The target is a CENP-V/GFA domain-containing protein from Gammaproteobacteria: MDQANQIEGGCQCGAVRYVVTGDPVVAAICHCSMCRRASAAPSVAWAMYPEGQVRFSKAPLKIYASSPEAQRGFCEVCGTQISFTASFLPGLIDITIGSLDDPEAVPPVLHSWHSKHLSWAEYADTLPRHPKLPPFE

The starting design is a 72-residue minibinder: QKFLSPEKVRQIEALLEQMPEEDRKQAERLLEAIAEYEELSPHLQYAIMALVRYVGKRNKELARKIADILYQ

Predicted structure:
């Protein structure tokens, strides 16, 4: 296995740890209202991986079923938001880039749900800003 | 009736046969989720984006062919 593509992350308190191998399917900054509320932040950076590329250790994630289709995983001790999974995305898991030990390793390539962005929280980058979800690419 | 016709499902399945087995199985899981939908919705758009990008990370030309079928 290629150990050079192995990166680690976890929650603030250390109770939840994970290891990611390989490249993400996509990395994006989401501006939707659900991400904003879940993290109490203007937007959230996510990296989407096949589930087999992510291995959790130590304490399990606490799960909040945000809808019949979607779940958000977080550390029950410190509250750090870690994951998003959904039935319409079988076999995939979104990981919060901010929970990586080195978040610079996985830079976002686009903005999703930019139609919901807060006018006082502008990013300086020139990445594509999709009103909702991107076309393929 | 379904958003993605059985003919389009078969066409995409045939294209996915080019992929190594493990990659193909994951792409097929995403295709199966897409095939359950009757109309375009945010969830369907997300699943389509995921399938096309998953394949595109592995074979860009294959992803373009799949996207052409999905967006007909």

The site is largely hydrophobic, built from strands and loops. Binder helix 2 lies against the target's L89 to L92. Helix 3 crosses the target's V25, V26, M48, P50 and F88, with E69 and D94 as polar neighbors, while helices 3 and 4 meet its tail, from L133 to F136. All structures and binding changes here are computed by a model, with nothing measured at the bench.

## Design 1: positions 30, 47 and 64

The substitutions are L to Y at position 30, A to R at 47 and R to Y at 64. In the starting design, L30 rests against the target's L89, P90 and L92, A47 grazes its F88 and L89, and R64 brushes its F136.

The result is much less likely to bind, by the model, which cannot place it reliably. Larger side chains at 30 and 47 may crowd the target's loop. The starting design remains the current lead.

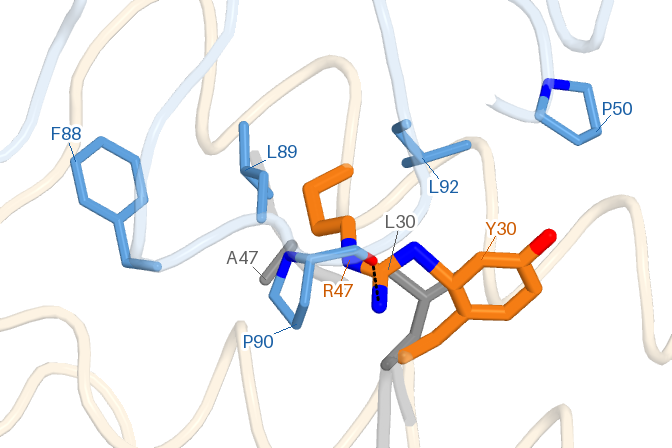
L30Y and A47R near the target's F88, L89, P90 and L92, with old side chains gray, new ones orange and target residues blue. Here and below, any dashes link polar atoms that lie close in one sampled model; the text follows the consensus of the predictions, so the two can differ.

## Design 2: positions 41, 43 and 46

Next come S to E at position 41, in a loop without lasting target contact, and H to F at 43 and Y to A at 46, both in helix 3. H43 touches the target's E69 and F88. Y46 nestles among its M48, F88, L89 and L133 and hydrogen-bonds to its D94.

This set is predicted to be deleterious. E41 makes no regular contact and F43 keeps histidine's partners, but A46 loses the target's M48, L89 and D94. Removing the ring and hydroxyl is the likeliest cost.

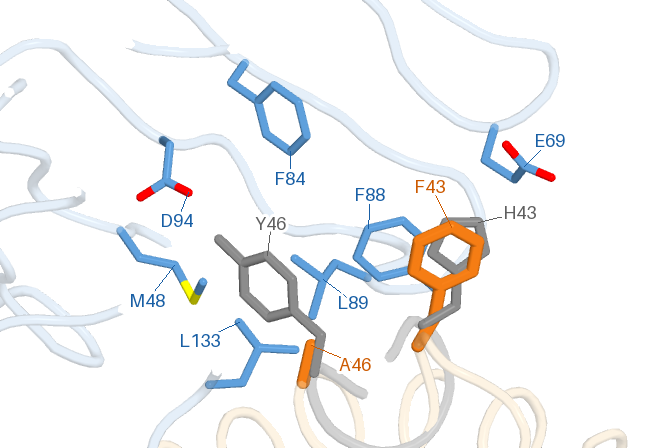
Y46A and H43F with the target's M48, E69, F88, L89 and D94.

## Design 3: positions 33, 43 and 67

This design changes A to G at position 33, H to M at 43 and A to W at 67. A33, in helix 2, meets the target's P90, H43 its E69 and F88, and A67, in helix 4, its F136.

The combination is computed to be unfavorable. M43 and W67 keep those partners, and some contacts appear elsewhere, but G33 loses the proline. Glycine also tends to destabilize helices, which may contribute.

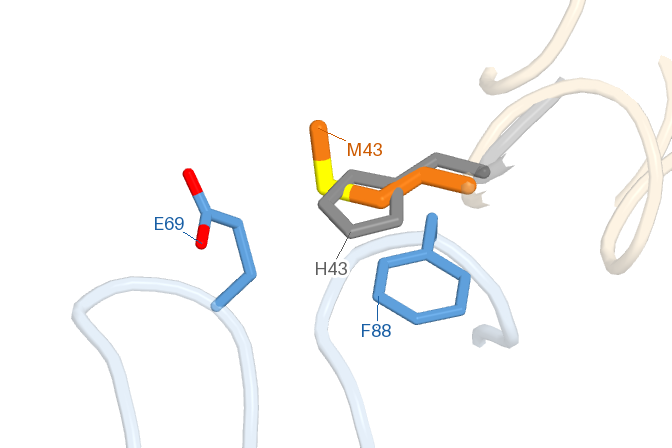
H43M beside the target's E69 and F88.

## Design 4: positions 29, 30 and 53

Here we have R to K at position 29, L to Y at 30 and R to E at 53. R29 shares the target's P90 with L30, while R53, in helix 3, lies against the target's V26.

Binding is predicted to diminish sharply, and the binder shifts. E53 touches the target's V25 and V26, but K29 only skims its P90 and Y30 retains just its L92. The binder's Q26 also loses its hydrogen bond to that proline's backbone. Both designs with Y30 fare badly, suggesting that tyrosine is a poor fit here.

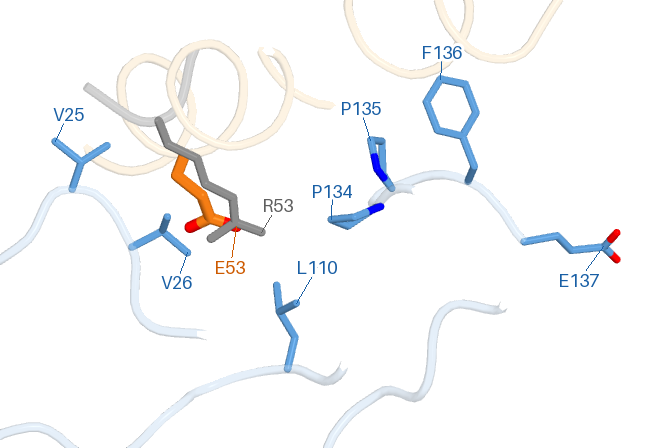
R53E near the target's V25, V26 and P134 to E137.

## Design 5: positions 26, 42 and 54

The changes are Q to L at position 26, P to D at 42 and Y to F at 54. Q26, in helix 2, touches the target's G91 and hydrogen-bonds to its P90 backbone. In helix 3, P42 brushes the target's L133, and Y54 covers its V25 and P50.

This design is more likely to bind, by the model, and becomes the current lead. L26 trades the hydrogen bond for contact with the target's P50, G91 and L92. D42 meets its W113 and forms a salt bridge with its K132, while F54 keeps tyrosine's partners. The binder's R53 and R58 gain hydrogen bonds to the target's P135 backbone and Q53, respectively. Both the nonpolar contact and the charge pair plausibly help.

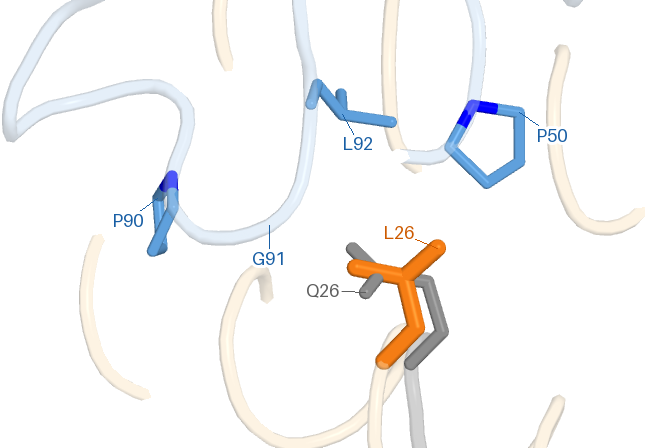
Q26L among the target's P50, P90, G91 and L92.

## Design 6: positions 29, 42 and 46

Three glutamates enter: R to E at position 29, D to E at 42 and Y to E at 46. R29 touches the target's P90, D42 its W113 and K132, and Y46 its hydrophobic patch and D94.

The model computes these as unfavorable. E29 and E42 preserve their contacts, salt bridge included. E46, however, loses the target's M48 and replaces the hydrogen bond with a negative charge near its D94, a probable source of repulsion.

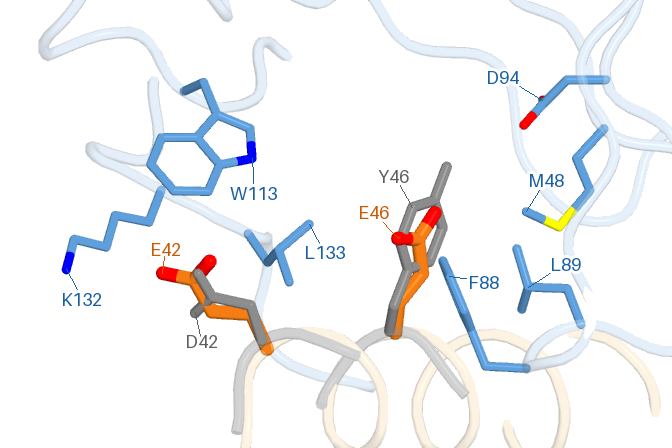
Y46E and D42E with the target's M48, D94, W113 and K132.

## Design 7: positions 37, 47 and 54

This design carries Y to R at position 37, A to F at 47 and F to Q at 54. Y37, in a loop, grazes the target's F88. A47 lightly meets its F88 and L89, and F54 covers its V25 and P50.

The predicted effect is strongly deleterious, and no dependable complex emerges. As with arginine earlier, position 47 may lack room for a large side chain, although losing the ring at 54 could also matter.

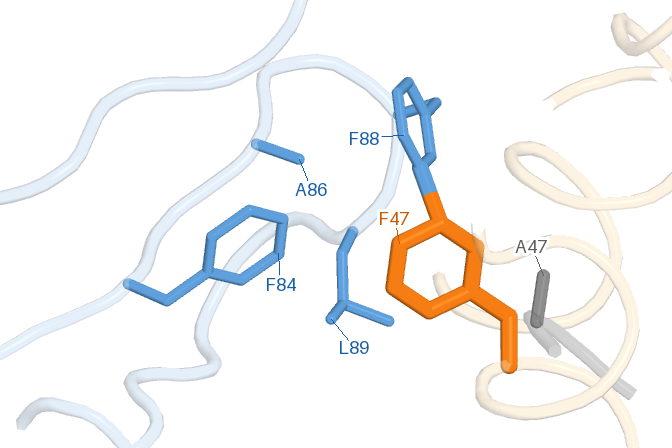
A47F near the target's F84, A86, F88 and L89.

## Design 8: positions 30, 37 and 71

Now the substitutions are L to M at position 30, Y to V at 37 and Y to S at 71. L30 spans the target's L89, P90 and L92, Y37 skims its F88, and Y71, in helix 4, leans on its F136.

Together they are predicted to diminish binding. M30 holds only the target's L92, V37 falls out of contact, and S71 just reaches its F136 and E137. Methionine is hydrophobic too, so leucine's shape may be what suits this loop.

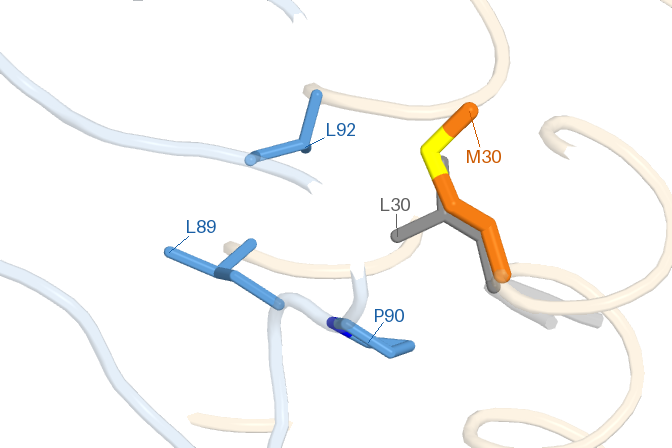
L30M beside the target's L89, P90 and L92.

## Design 9: positions 45, 48 and 50

Helix 3 receives Q to E at position 45, I to S at 48 and A to E at 50. Q45 brushes the target's L133, I48 touches its F136, and A50 sits at the edge of contact with its V25, M48, L89 and L92.

The computed outcome is highly unfavorable, with the binder's placement left uncertain. E50 would put a charge among greasy residues, and S48 removes nonpolar surface. Either could be responsible.

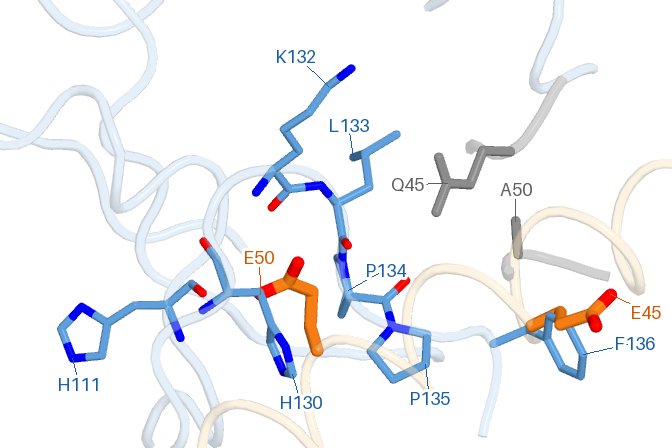
A50E and Q45E, overlaid on the current lead's pose, with the target's H111, H130 and K132 to F136.

## Design 10: positions 42, 49 and 53

The same helix takes D to M at position 42, M to I at 49 and R to L at 53. D42 meets the target's W113 and K132, and M49 its P134 and F136. R53 touches its V26 and bonds to its P135 backbone.

By the model, this version is less likely to bind. M42 keeps only the target's W113, L53 only its V26, and I49 moves to its L133 and P134. The salt bridge and hydrogen bond seem to be lost with little in return.

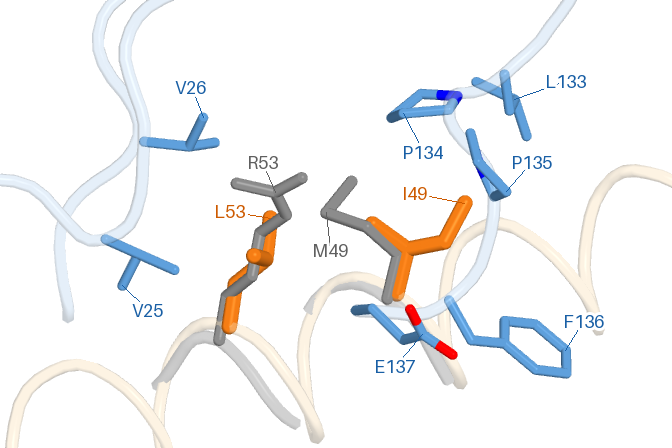
R53L and M49I near the target's V26 and L133 to F136.

## Design 11: positions 30, 42 and 57

Here the changes are L to I at position 30, D to K at 42 and K to D at 57. L30 contacts the target's L89, P90 and L92, D42 its W113 and K132, and K57, in helix 3, its V25.

A large drop in binding is predicted. I30 retains only the target's L92, K42 cannot pair with its lysine, and D57 scarcely reaches its P24 and V25. The binder's R53 and R58 lose their hydrogen bonds too. Poorer shape at 30 and reversed charge at 42 probably both count.

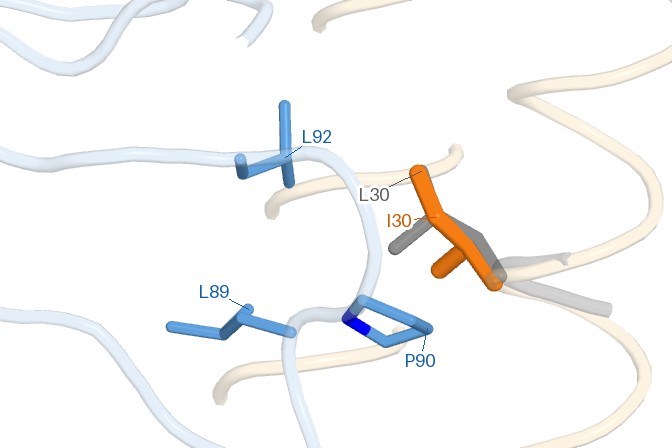
L30I beside the target's L89, P90 and L92.

## Design 12: positions 26, 37 and 67

This design has L to A at position 26, Y to T at 37 and A to M at 67. L26 touches the target's P50, G91 and L92, Y37 grazes its F88, and A67 meets its F136.

The set is predicted to be deleterious. A26 and T37 make no lasting contact, while M67 extends to the target's E137. The lost contacts may outweigh that gain, but no single cause can be isolated.

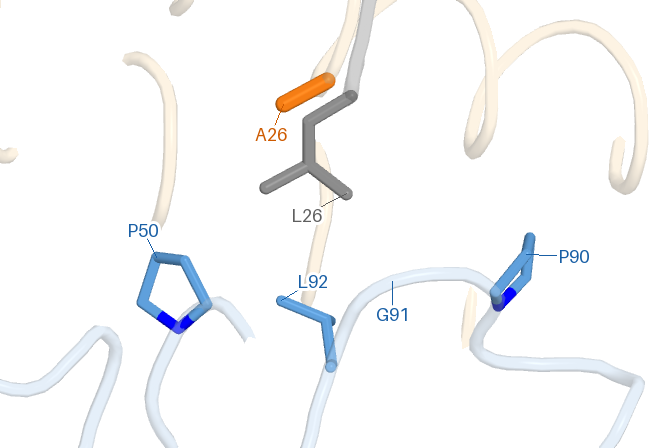
L26A with the target's P50, P90, G91 and L92.

## Design 13: positions 29, 46 and 49

The substitutions are R to E at position 29, Y to H at 46 and M to F at 49. R29 rests on the target's P90, Y46 links its hydrophobic patch to its D94, and M49 touches its P134 and F136.

Binding is predicted to diminish. E29 keeps the proline, and F49 exchanges the target's F136 for its V26. H46 loses its M48 and D94, suggesting that a shorter ring cannot match tyrosine's reach.

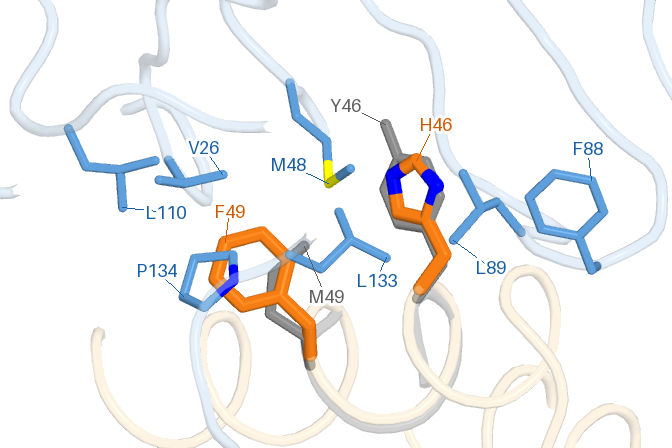
Y46H and M49F near the target's V26, M48, F88, L133 and P134.

## Design 14: positions 45, 52 and 53

Helix 3 now takes Q to E at position 45, V to T at 52 and R to F at 53. Q45 brushes the target's L133 and V52 touches its F136. R53 meets its V26 and bonds to its P135 backbone.

These substitutions are predicted to be beneficial, and all carry forward into the new current lead. E45 stays peripheral, near the target's K132 and L133, and T52 keeps valine's partner. F53 gives up the hydrogen bond but contacts the target's V26, P134, P135 and F136, while the binder's A63 and R64 close in on F136. Aromatic rings pair well with prolines, so F53 is the likeliest contributor, though it is not tested alone.

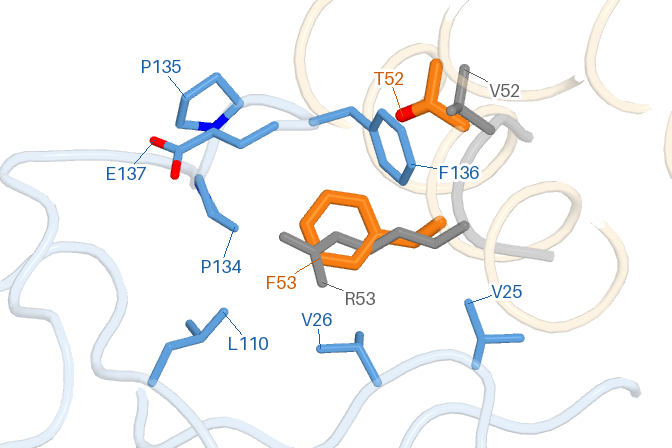
R53F and V52T with the target's V26, P134, P135 and F136.

## Design 15: positions 42, 45 and 46

This design introduces D to I at position 42, E to I at 45 and Y to K at 46. D42 pairs with the target's K132 beside its W113, E45 skims its K132 and L133, and Y46 bonds to its D94 from the hydrophobic patch.

It is far less likely to bind, by the model. I42 keeps the target's W113 without the salt bridge, and I45 touches its L133. K46 loses its M48 and, despite the opposite charge, forms no bond with its D94. Losing both polar anchors probably explains much of the decline.

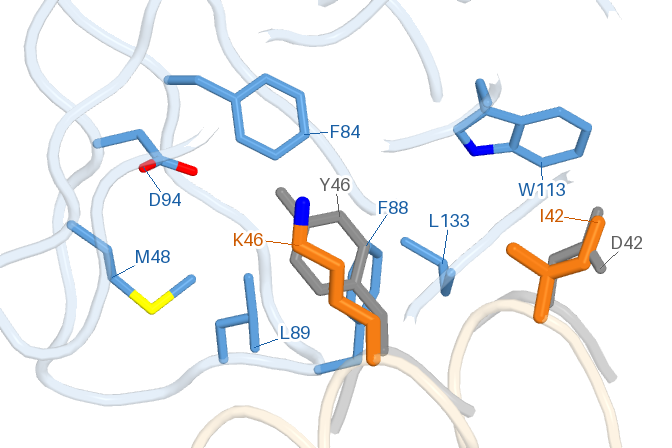
Y46K and D42I near the target's M48, F88, D94 and W113.

## Design 16: positions 26, 37 and 43

Next are L to T at position 26, Y to R at 37 and H to D at 43. In the current lead, L26 touches the target's P50 and G91, Y37 grazes its F88, and H43 meets its E69 and F88.

The net effect is predicted to be roughly neutral, so the current lead stays. T26 loses contact, and D43 keeps the target's F88 but brings a like charge near its E69. R37 forms a salt bridge with that glutamate, perhaps offsetting the costs.

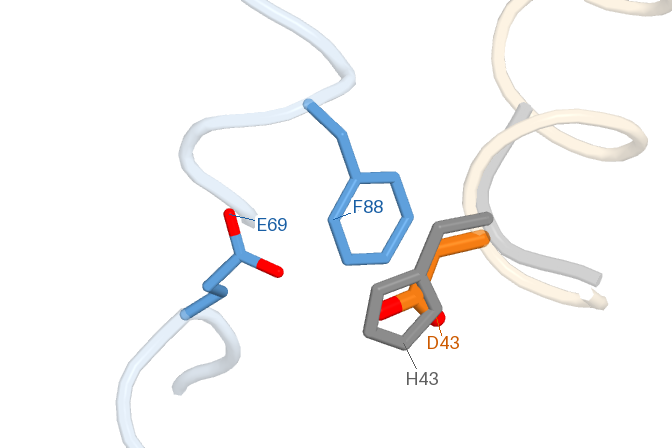
H43D beside the target's E69 and F88.

## Design 17: positions 54, 64 and 71

The changes are F to D at position 54, R to K at 64 and Y to H at 71. F54 covers the target's V25 and P50. In helix 4, R64 now lies against the target's F136 and hydrogen-bonds to the backbone there and at E137, while Y71 bonds to the F136 backbone.

The trio is computed to be unfavorable. D54 keeps only the target's V25, K64 touches its F136 without hydrogen bonding, and H71 loses contact. A new salt bridge from the binder's R29 to the target's E51 apparently cannot compensate.

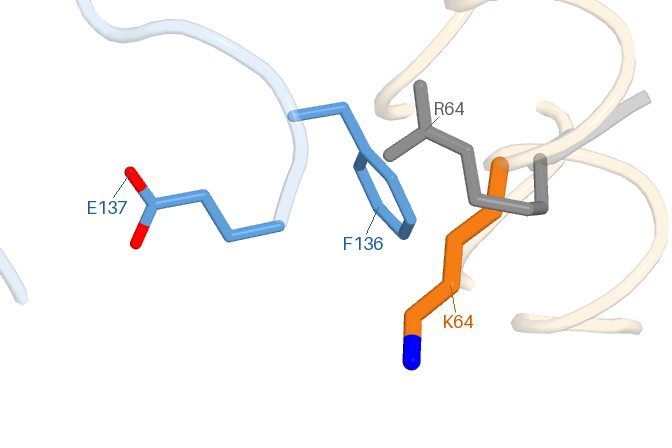
R64K beside the target's F136 and E137.

## What this target wants

The best overall is design 14, which combines L26, D42 and F54 with E45, T52 and F53. Its interface is confidently modeled, and it is predicted to be far more likely to bind than the starting design: QKFLSPEKVRQIEALLEQMPEEDRKLAERLLEAIAEYEELSDHLEYAIMALTFFVGKRNKELARKIADILYQ

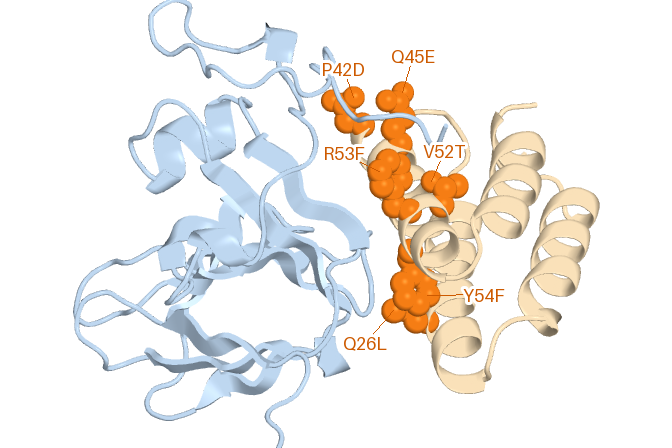
The final complex, with the target pale blue, the binder pale orange and side chains that differ from the start as orange spheres.

Since substitutions always come in groups, lessons about single positions are inferences. The predictions favor a hydrophobic center with polar anchors. At binder position 46, tyrosine covers the target's M48, F88, L89 and L133 and bonds to its D94, which no replacement tried does. At 30, only leucine spans the target's L89, P90 and L92. Phenylalanine suits 53, against the target's V26 and proline-rich tail, and an aromatic ring suits 54, over its V25 and P50.

Around that center, the model favors an acid at binder position 42 for the target's K132, and R64 and Y71 for the backbone of its tail. Positions 26, 37 and 43 appear more flexible, at least when changed together. The predictions argue against bulk at 47, charge at 50 or 54, and replacements at 30 or 46, even ones that look conservative.